The target is an AlpA family transcriptional regulator from Xanthomonadales.

Target sequence: MLERLEAIYRAIQQVPSLDHAIRLPELLAIVGVSKSTWYARLNVNSPSYDPRAPKPFKLGTSERSPSVWWRSAVMAYVTACADAQVKR

Starting minibinder sequence: EDELDRRLRRILEEAGAGEETNDDDLAEANYHLSELIEELKGMPPSDFRDRAIRQIREILASGYSARTKRRVYRLFFRAIRAELRALAAQ

Predicted complex (target, then binder):
């Protein structure tokens, strides 16, 4: 019984991680930049514009709906930045 | 159009002298206004579209606080949604 439960748990861990939406404070902690730096990367009219930076989406339809990002998109962005630094 | 202009004027008249804004809040507000311009560019040409783009660009070029820019963002967000609903009903 215990060995089968461990096998089931391991199989669940083999399924791709469930994604979830994160808000700005967690994103900034993951990417390691200030809020102003991050929004400068998102803004097409900014000299720091980075088309790789994942755009937020809104959880609701109102003008006050919070901006969120898929955690996986933020992690992929960090990975892309790291890969670019290694390739010279 | 007249109602949008009246509400915009009220927001700008209420903008207080000496309102302080940090760079973080300003960058966020500027991003949201810029995204409204990009959304408007995707709409069919119209007097509403062209005027809204011009007005938002003027706000972006001005030294208004992040609070004022957020209020302008919310106003135009609602106006754009109303216009899209009106277009869809035709």
């Amino acid at each position: 019984m215990l060995e089968r439960l461990e096998a089931i748990y391991r199989a669940i861990q083999q399924v791709p991680s469930l994604d979830h939406a994160i808000r700005l404070p967690e994103l900034l902690a993951i990417v390691g930049v200030s809020k102003s730096t991050w929004y400068a990367r998102l803004n097409v009219n900014s000299p720091s514009y980075d088309p790789r930076a994942p755009k937020p989406f809104k959880l609701g339809t109102s003008e006050r709906s919070p901006s969120v990002w898929w955690r996986s998109a933020v992690m992929a962005y960090v990975t892309a930045c790291a890969d670019a630094q290694v390739k010279r | 159009e007249d109602e949008l202009d009246r509400r915009l004027r009220r927001i700008l008249e209420e903008a207080g002298a000496g309102e302080e804004t940090n760079d973080d809040d300003l960058a966020e507000a500027n991003y949201h206004l810029s995204e409204l311009i990009e959304e408007l560019k995707g709409m069919p040409p119209s007097d509403f579209r062209d005027r809204a783009i011009r007005q938002i660009r003027e706000i972006l070029a001005s030294g208004y606080s992040a609070r004022t820019k957020r209020r302008v963002y919310r106003l135009f967000f609602r106006a754009i949604r109303a216009e899209l609903r009106a277009l869809a009903a035709q």

All structures and changes in binding described here are computed predictions, and none has been checked by experiment.

What happens with R to D at position 74? In the starting design, our first template, this arginine on the binder's fourth helix lies against the target's E63 and R64, close to the latter's positive charge.

Result: The mutant is predicted to bind more weakly. D74 forms a salt bridge with R64 but sits beside the negative E63, probably trading one repulsion for another. The binder's F77 and R78 also lose their packing against target T61 and E63, respectively.

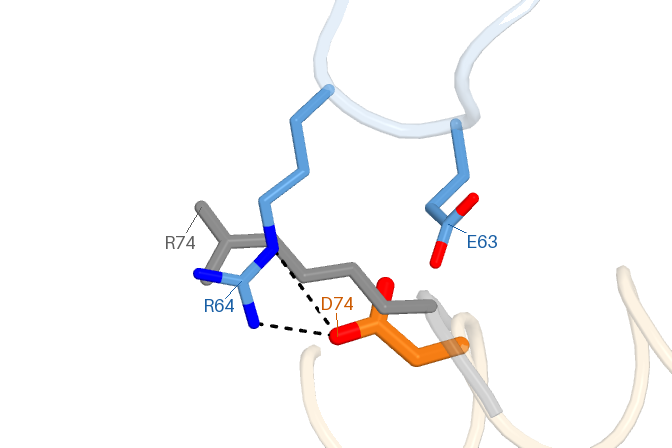
R to D at position 74 beside target E63 and R64, with the old side chain gray, the new one orange and target residues blue. Only one of the repeated predictions is pictured each time, with dashes for its possible hydrogen bonds; only those that persist from model to model count as bonds in the text.

How does the second helix take D to H at position 24 together with A to I at position 27? D24 touches the target's K35 and hydrogen-bonds to its S36, where A27 also rests.

Result: Binding is predicted to be far weaker. No reliable bound arrangement emerges, so there are no new contacts to read. Larger side chains may crowd S36, but either mutation could be responsible.

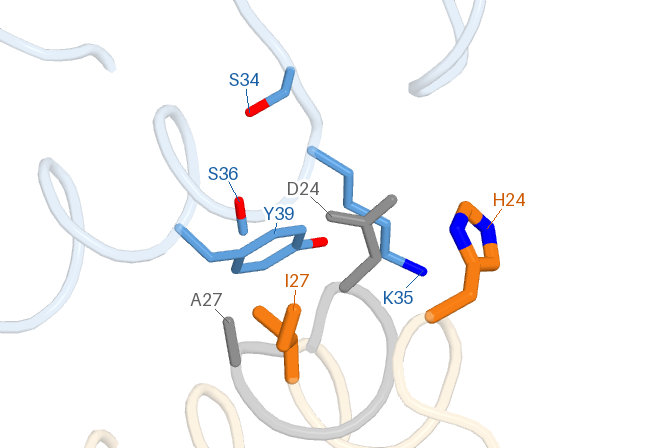
D to H at position 24 and A to I at position 27, near target K35, S36 and Y39.

What about Y to I at position 73? This fourth-helix tyrosine only grazes the target's K58 and E63.

Result: This design is predicted to bind much more weakly. I73 makes no lasting contact, and the binder's R74, F77 and R78 lose packing against target R64, T61 and E63, respectively. The ring may help position its neighbors.

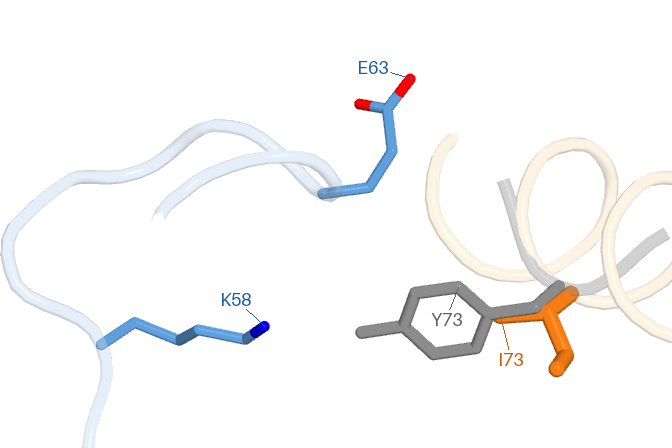
Y to I at position 73, with target K58 and E63.

What comes of pairing E to Q at position 35 with F to T at position 77? The binder's E35 forms a salt bridge with target K55, while F77 lies along the target loop of T61, S62 and E63.

Result: The pair is predicted to bind more weakly. Neutral Q35 hardly reaches K55, and T77 touches only E63. The binder's R81 gains bonds to the T61 backbone and E63, while its R78 loses packing against E63. The lost charge, the lost ring or both could explain the drop.

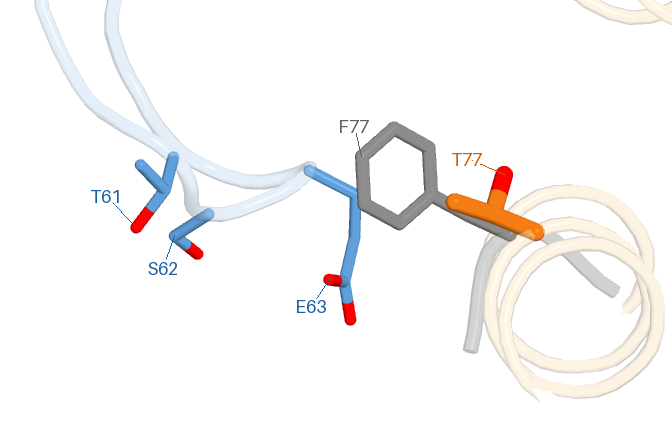
F to T at position 77, with target T61, S62 and E63.

How about S to Q at position 34 plus R to H at position 74? The binder's S34 hydrogen-bonds to target N43 and N45, and R74 leans on target E63 and R64.

Result: Weaker binding is predicted. Q34 touches target N43, V44 and N45 but hydrogen-bonds only to N45. H74 keeps both neighbors, while the binder's F77 slips off target T61. The missing hydrogen bond may matter, though the two mutations cannot be separated.

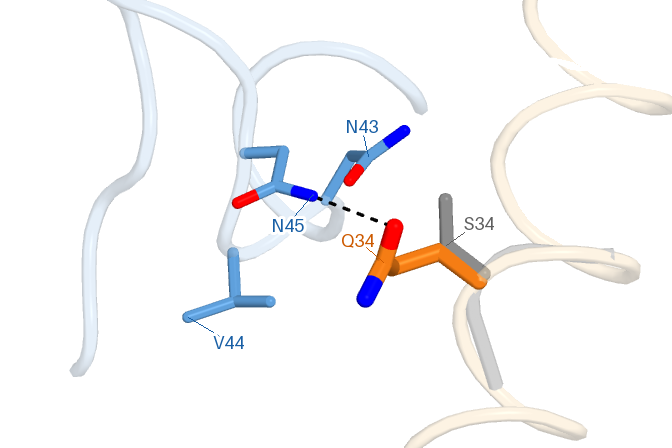
S to Q at position 34, with target N43, V44 and N45.

What does Y to W at position 31 do? This second-helix tyrosine nestles among the target's Y39, L42, N43 and P56.

Result: The tryptophan version is predicted to bind more weakly. It meets the same residues, while the binder's F77 loses contact with target T61. Perhaps the larger ring shifts the binder, but the local contacts offer no explanation.

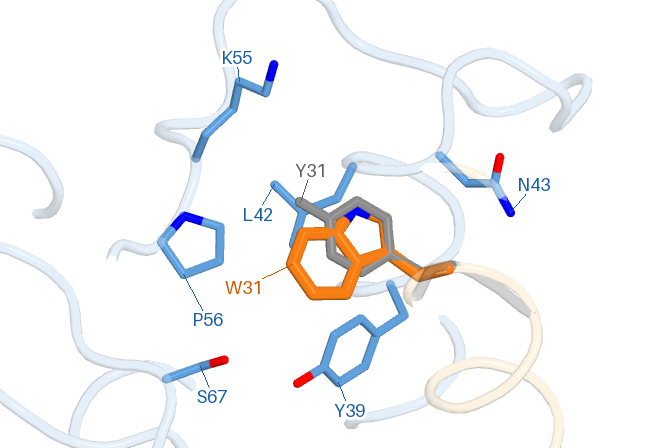
Y to W at position 31, among target Y39, L42, N43 and P56.

What follows from E to D at position 35 with F to Y at position 77? In the template, E35 pairs with target K55, and F77 covers target T61, S62 and E63.

Result: This design is predicted to bind more tightly, and it becomes the template. D35 keeps the salt bridge. Y77 retains the loop contacts, reaches target K58 and hydrogen-bonds to the T61 backbone. A hydroxyl plausibly suits a loop with exposed backbone groups, although neither mutation is tested alone.

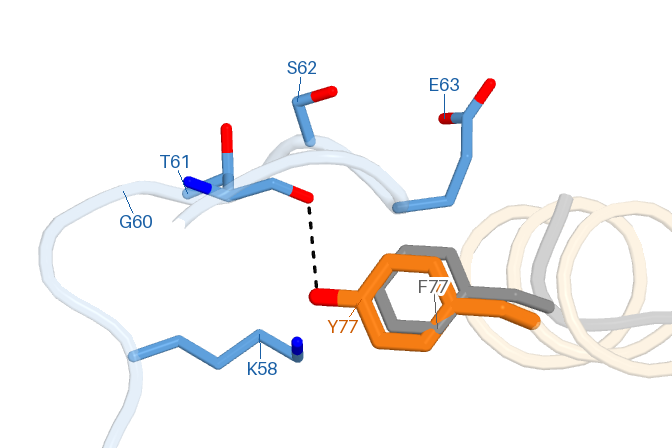
F to Y at position 77, with target K58, T61, S62 and E63.

What is the effect of D to Y at position 25? This second-helix aspartate forms a salt bridge with the target's K35.

Result: The mutant is predicted to bind far more weakly. Y25 merely brushes the lysine, suggesting that the negative charge is what counts here.

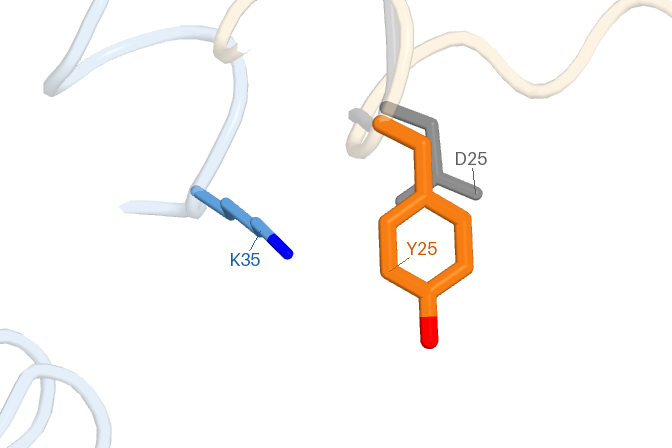
D to Y at position 25, with target K35.

How do E to Y at position 38 and L to F at position 60 fare together? E38 rests against target V44, and L60, on the third helix, just skims target N45.

Result: Predicted binding is much weaker. Y38 leaves V44 and only grazes target K55. F60 settles against N45, and the binder's Y77 loses its hydrogen bond to the backbone of target T61. Those losses may be the cause, but neither mutation can be singled out.

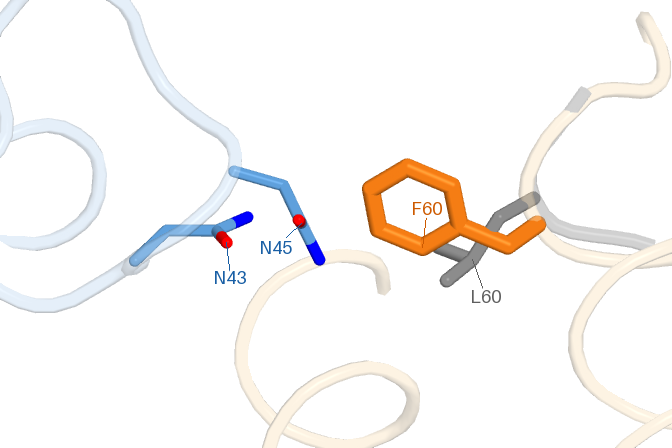
L to F at position 60, with target N43 and N45.

What happens with D to E at position 23? This second-helix aspartate makes only glancing contact with the target's S36.

Result: The design is predicted to bind about as tightly as the template, which stays as it is. The longer E23 rests against S36, a contact that seems to add little.

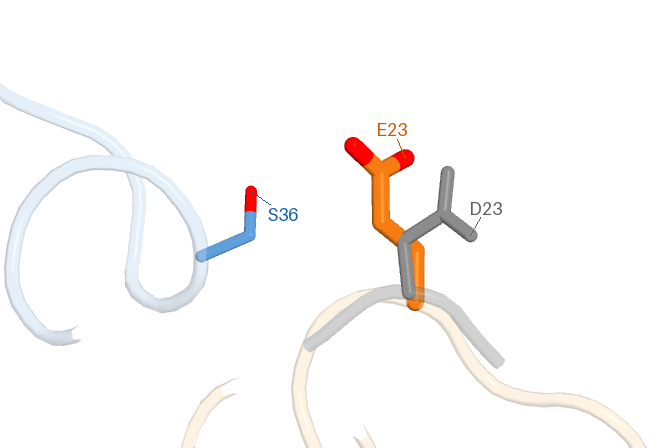
D to E at position 23, with target S36.

And A to P at position 27? The alanine sits within the second helix, against the target's S36.

Result: The proline version is predicted to bind much more weakly. P27 still touches S36, but the binder's D24 loses its hydrogen bond to that residue's backbone. Both D24 and the binder's E28 lose packing against target K35, although E28 gains a hydrogen bond to target Y39. Proline cannot donate a helical hydrogen bond and probably distorts this stretch.

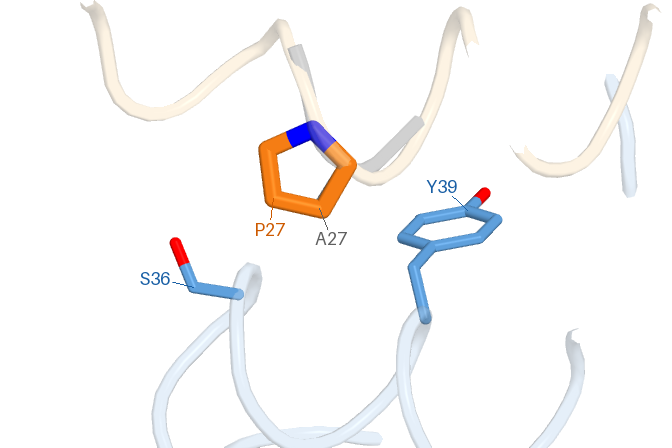
A to P at position 27, with target S36 and Y39.

What does D to R at position 35 bring? The template's aspartate forms a salt bridge with the target's K55.

Result: Far weaker binding is predicted. R35 finds no stable partner on the target. Aspartate and glutamate both pair with K55, whereas a positive side chain is likely repelled.

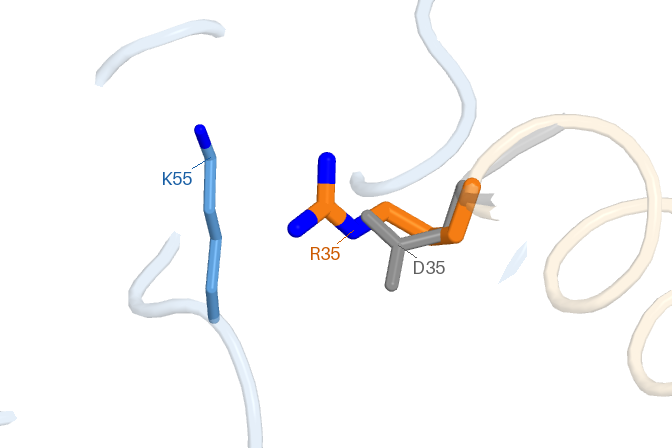
D to R at position 35, with target K55.

How does D to Y at position 24 play out? D24 lies against target K35 and hydrogen-bonds to both the backbone and side chain of target S36.

Result: This mutant is predicted to bind much more weakly. Y24 still touches K35, but the bonds to S36 are gone. A compact carboxylate seems to fit there in a way a bulky ring cannot.

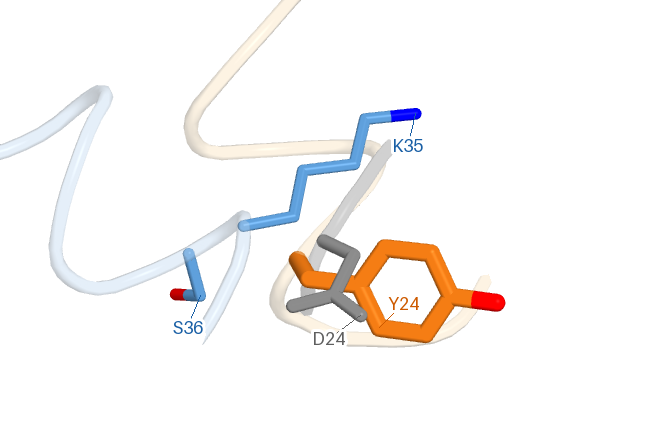
D to Y at position 24, with target K35 and S36.

What about E to D at position 28? The glutamate runs alongside the target's K35 and Y39 and forms a salt bridge with the lysine.

Result: The design is predicted to bind far more weakly, and its placement on the target is too uncertain to interpret. Aspartate keeps the charge but is one carbon shorter, so reach may be essential.

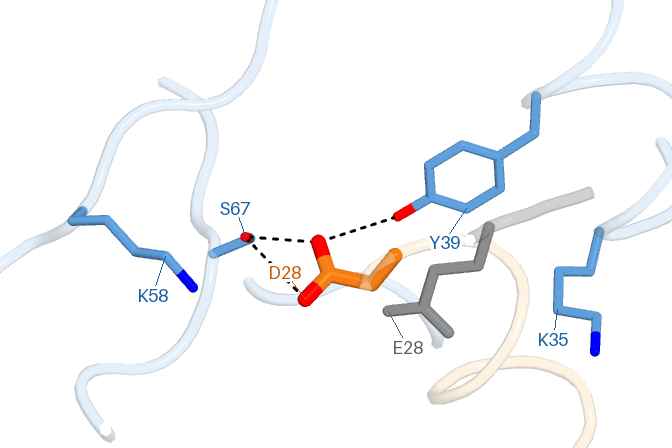
E to D at position 28, with target K35 and Y39.

What comes of S to Y at position 34? The binder's small serine hydrogen-bonds to N43 and N45 in a target loop.

Result: Binding is predicted to weaken greatly. Y34 touches N45 but makes neither hydrogen bond. The binder's Y31 also loses target N43, its D35 loses the salt bridge to target K55, and its E38 loses target V44. The ring probably wedges the helix away.

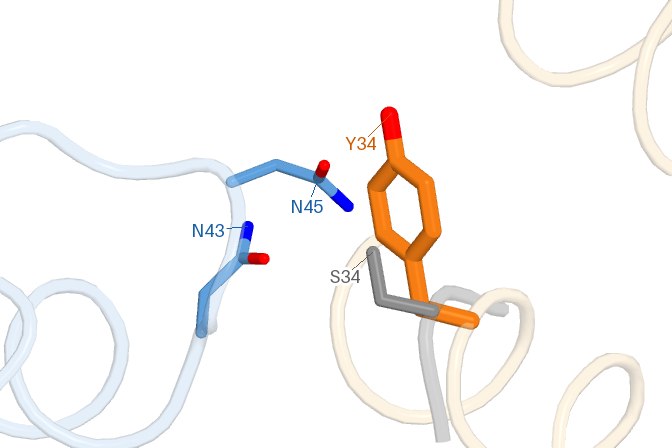
S to Y at position 34, with target N43 and N45.

How does E to F at position 28 compare? The template's E28 contacts target K35 and Y39, pairing its charge with K35.

Result: The mutant is predicted to bind much more weakly. F28 touches both residues but cannot form the salt bridge. Together with the aspartate trial, this suggests that the position needs both charge and length.

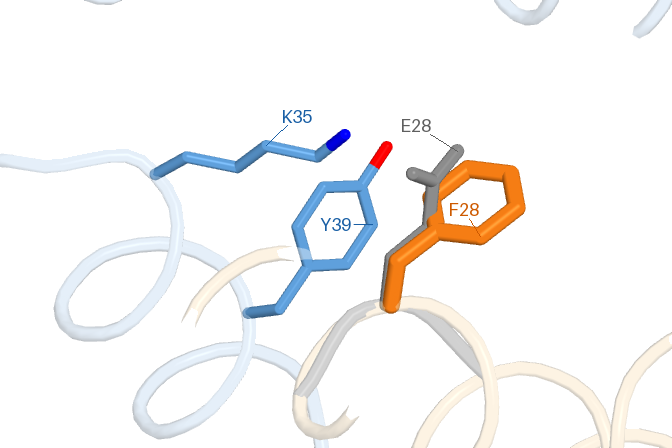
E to F at position 28, with target K35 and Y39.

What happens with R to Y at position 78? This fourth-helix arginine lies against the target's E63 and forms a salt bridge with it.

Result: This version is predicted to bind more weakly. Y78 still touches E63 and hydrogen-bonds to its backbone. The binder's R74 takes up a salt bridge with E63 and loses packing against target R64. The rearrangement apparently falls short of replacing the original charge pair.

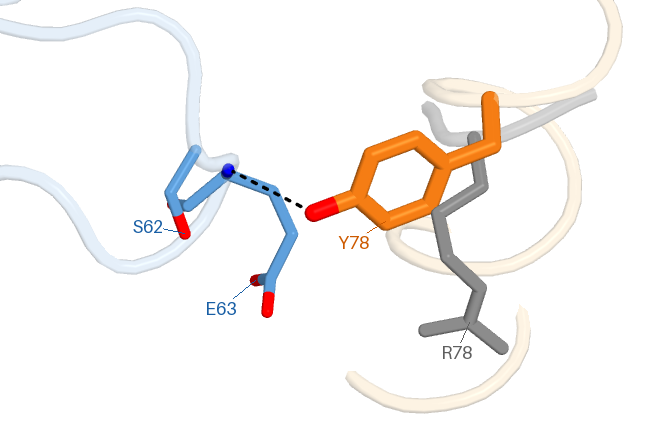
R to Y at position 78, with target S62 and E63.

What does L to Y at position 60 do? The third-helix leucine scarcely reaches the target's N45.

Result: The design is predicted to bind more tightly and becomes the template. Y60 rests against N45 and hydrogen-bonds to target N43. Phenylalanine made the N45 contact without that bond, so the hydroxyl may help, although the accompanying mutation at position 38 clouds that comparison.

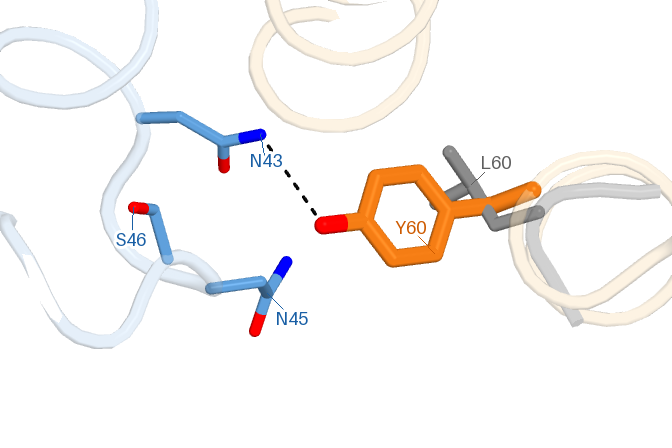
L to Y at position 60, with target N43, N45 and S46.

The best design carries E to D at position 35, L to Y at position 60 and F to Y at position 77. It is predicted to bind far more tightly than the starting design, with a confidently modelled interface.

Final sequence: EDELDRRLRRILEEAGAGEETNDDDLAEANYHLSDLIEELKGMPPSDFRDRAIRQIREIYASGYSARTKRRVYRLFYRAIRAELRALAAQ

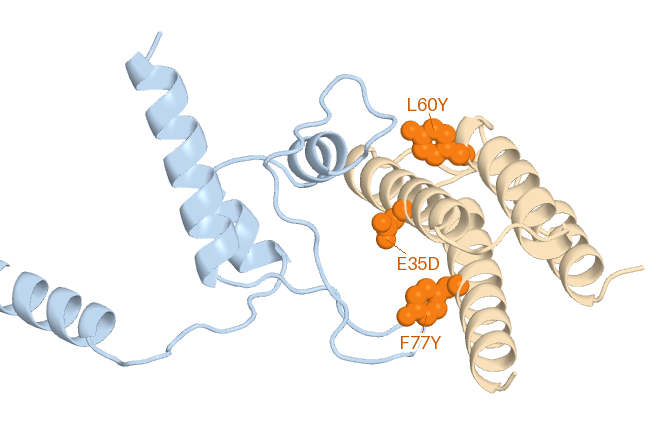
The final complex, with the target pale blue, the binder pale orange and the side chains that differ from the start as orange spheres.

For this target, the predictions favor an acidic second helix facing the lysines. That means aspartate at binder position 24 to hydrogen-bond with target S36, an acid at 25 and the longer glutamate at 28 for target K35, and an acid at 35 for target K55. Alanine at 27 and serine at 34 are best kept small, while tyrosine at 31 fits the patch around target Y39 and glutamate at 38 meets target V44.

Against the target's loops, the predictions favor tyrosines that can hydrogen-bond. In the final model, the binder's Y60 bonds to target N43, Y73 to target K58 and Y77 to the backbone of target T61. Arginines at 74 and 78 complete the contacts around target E63.

The changes to avoid are proline at 27, a shorter acid at 28, a positive charge facing target K55, and rings in place of side chains that already make salt bridges or close hydrogen bonds.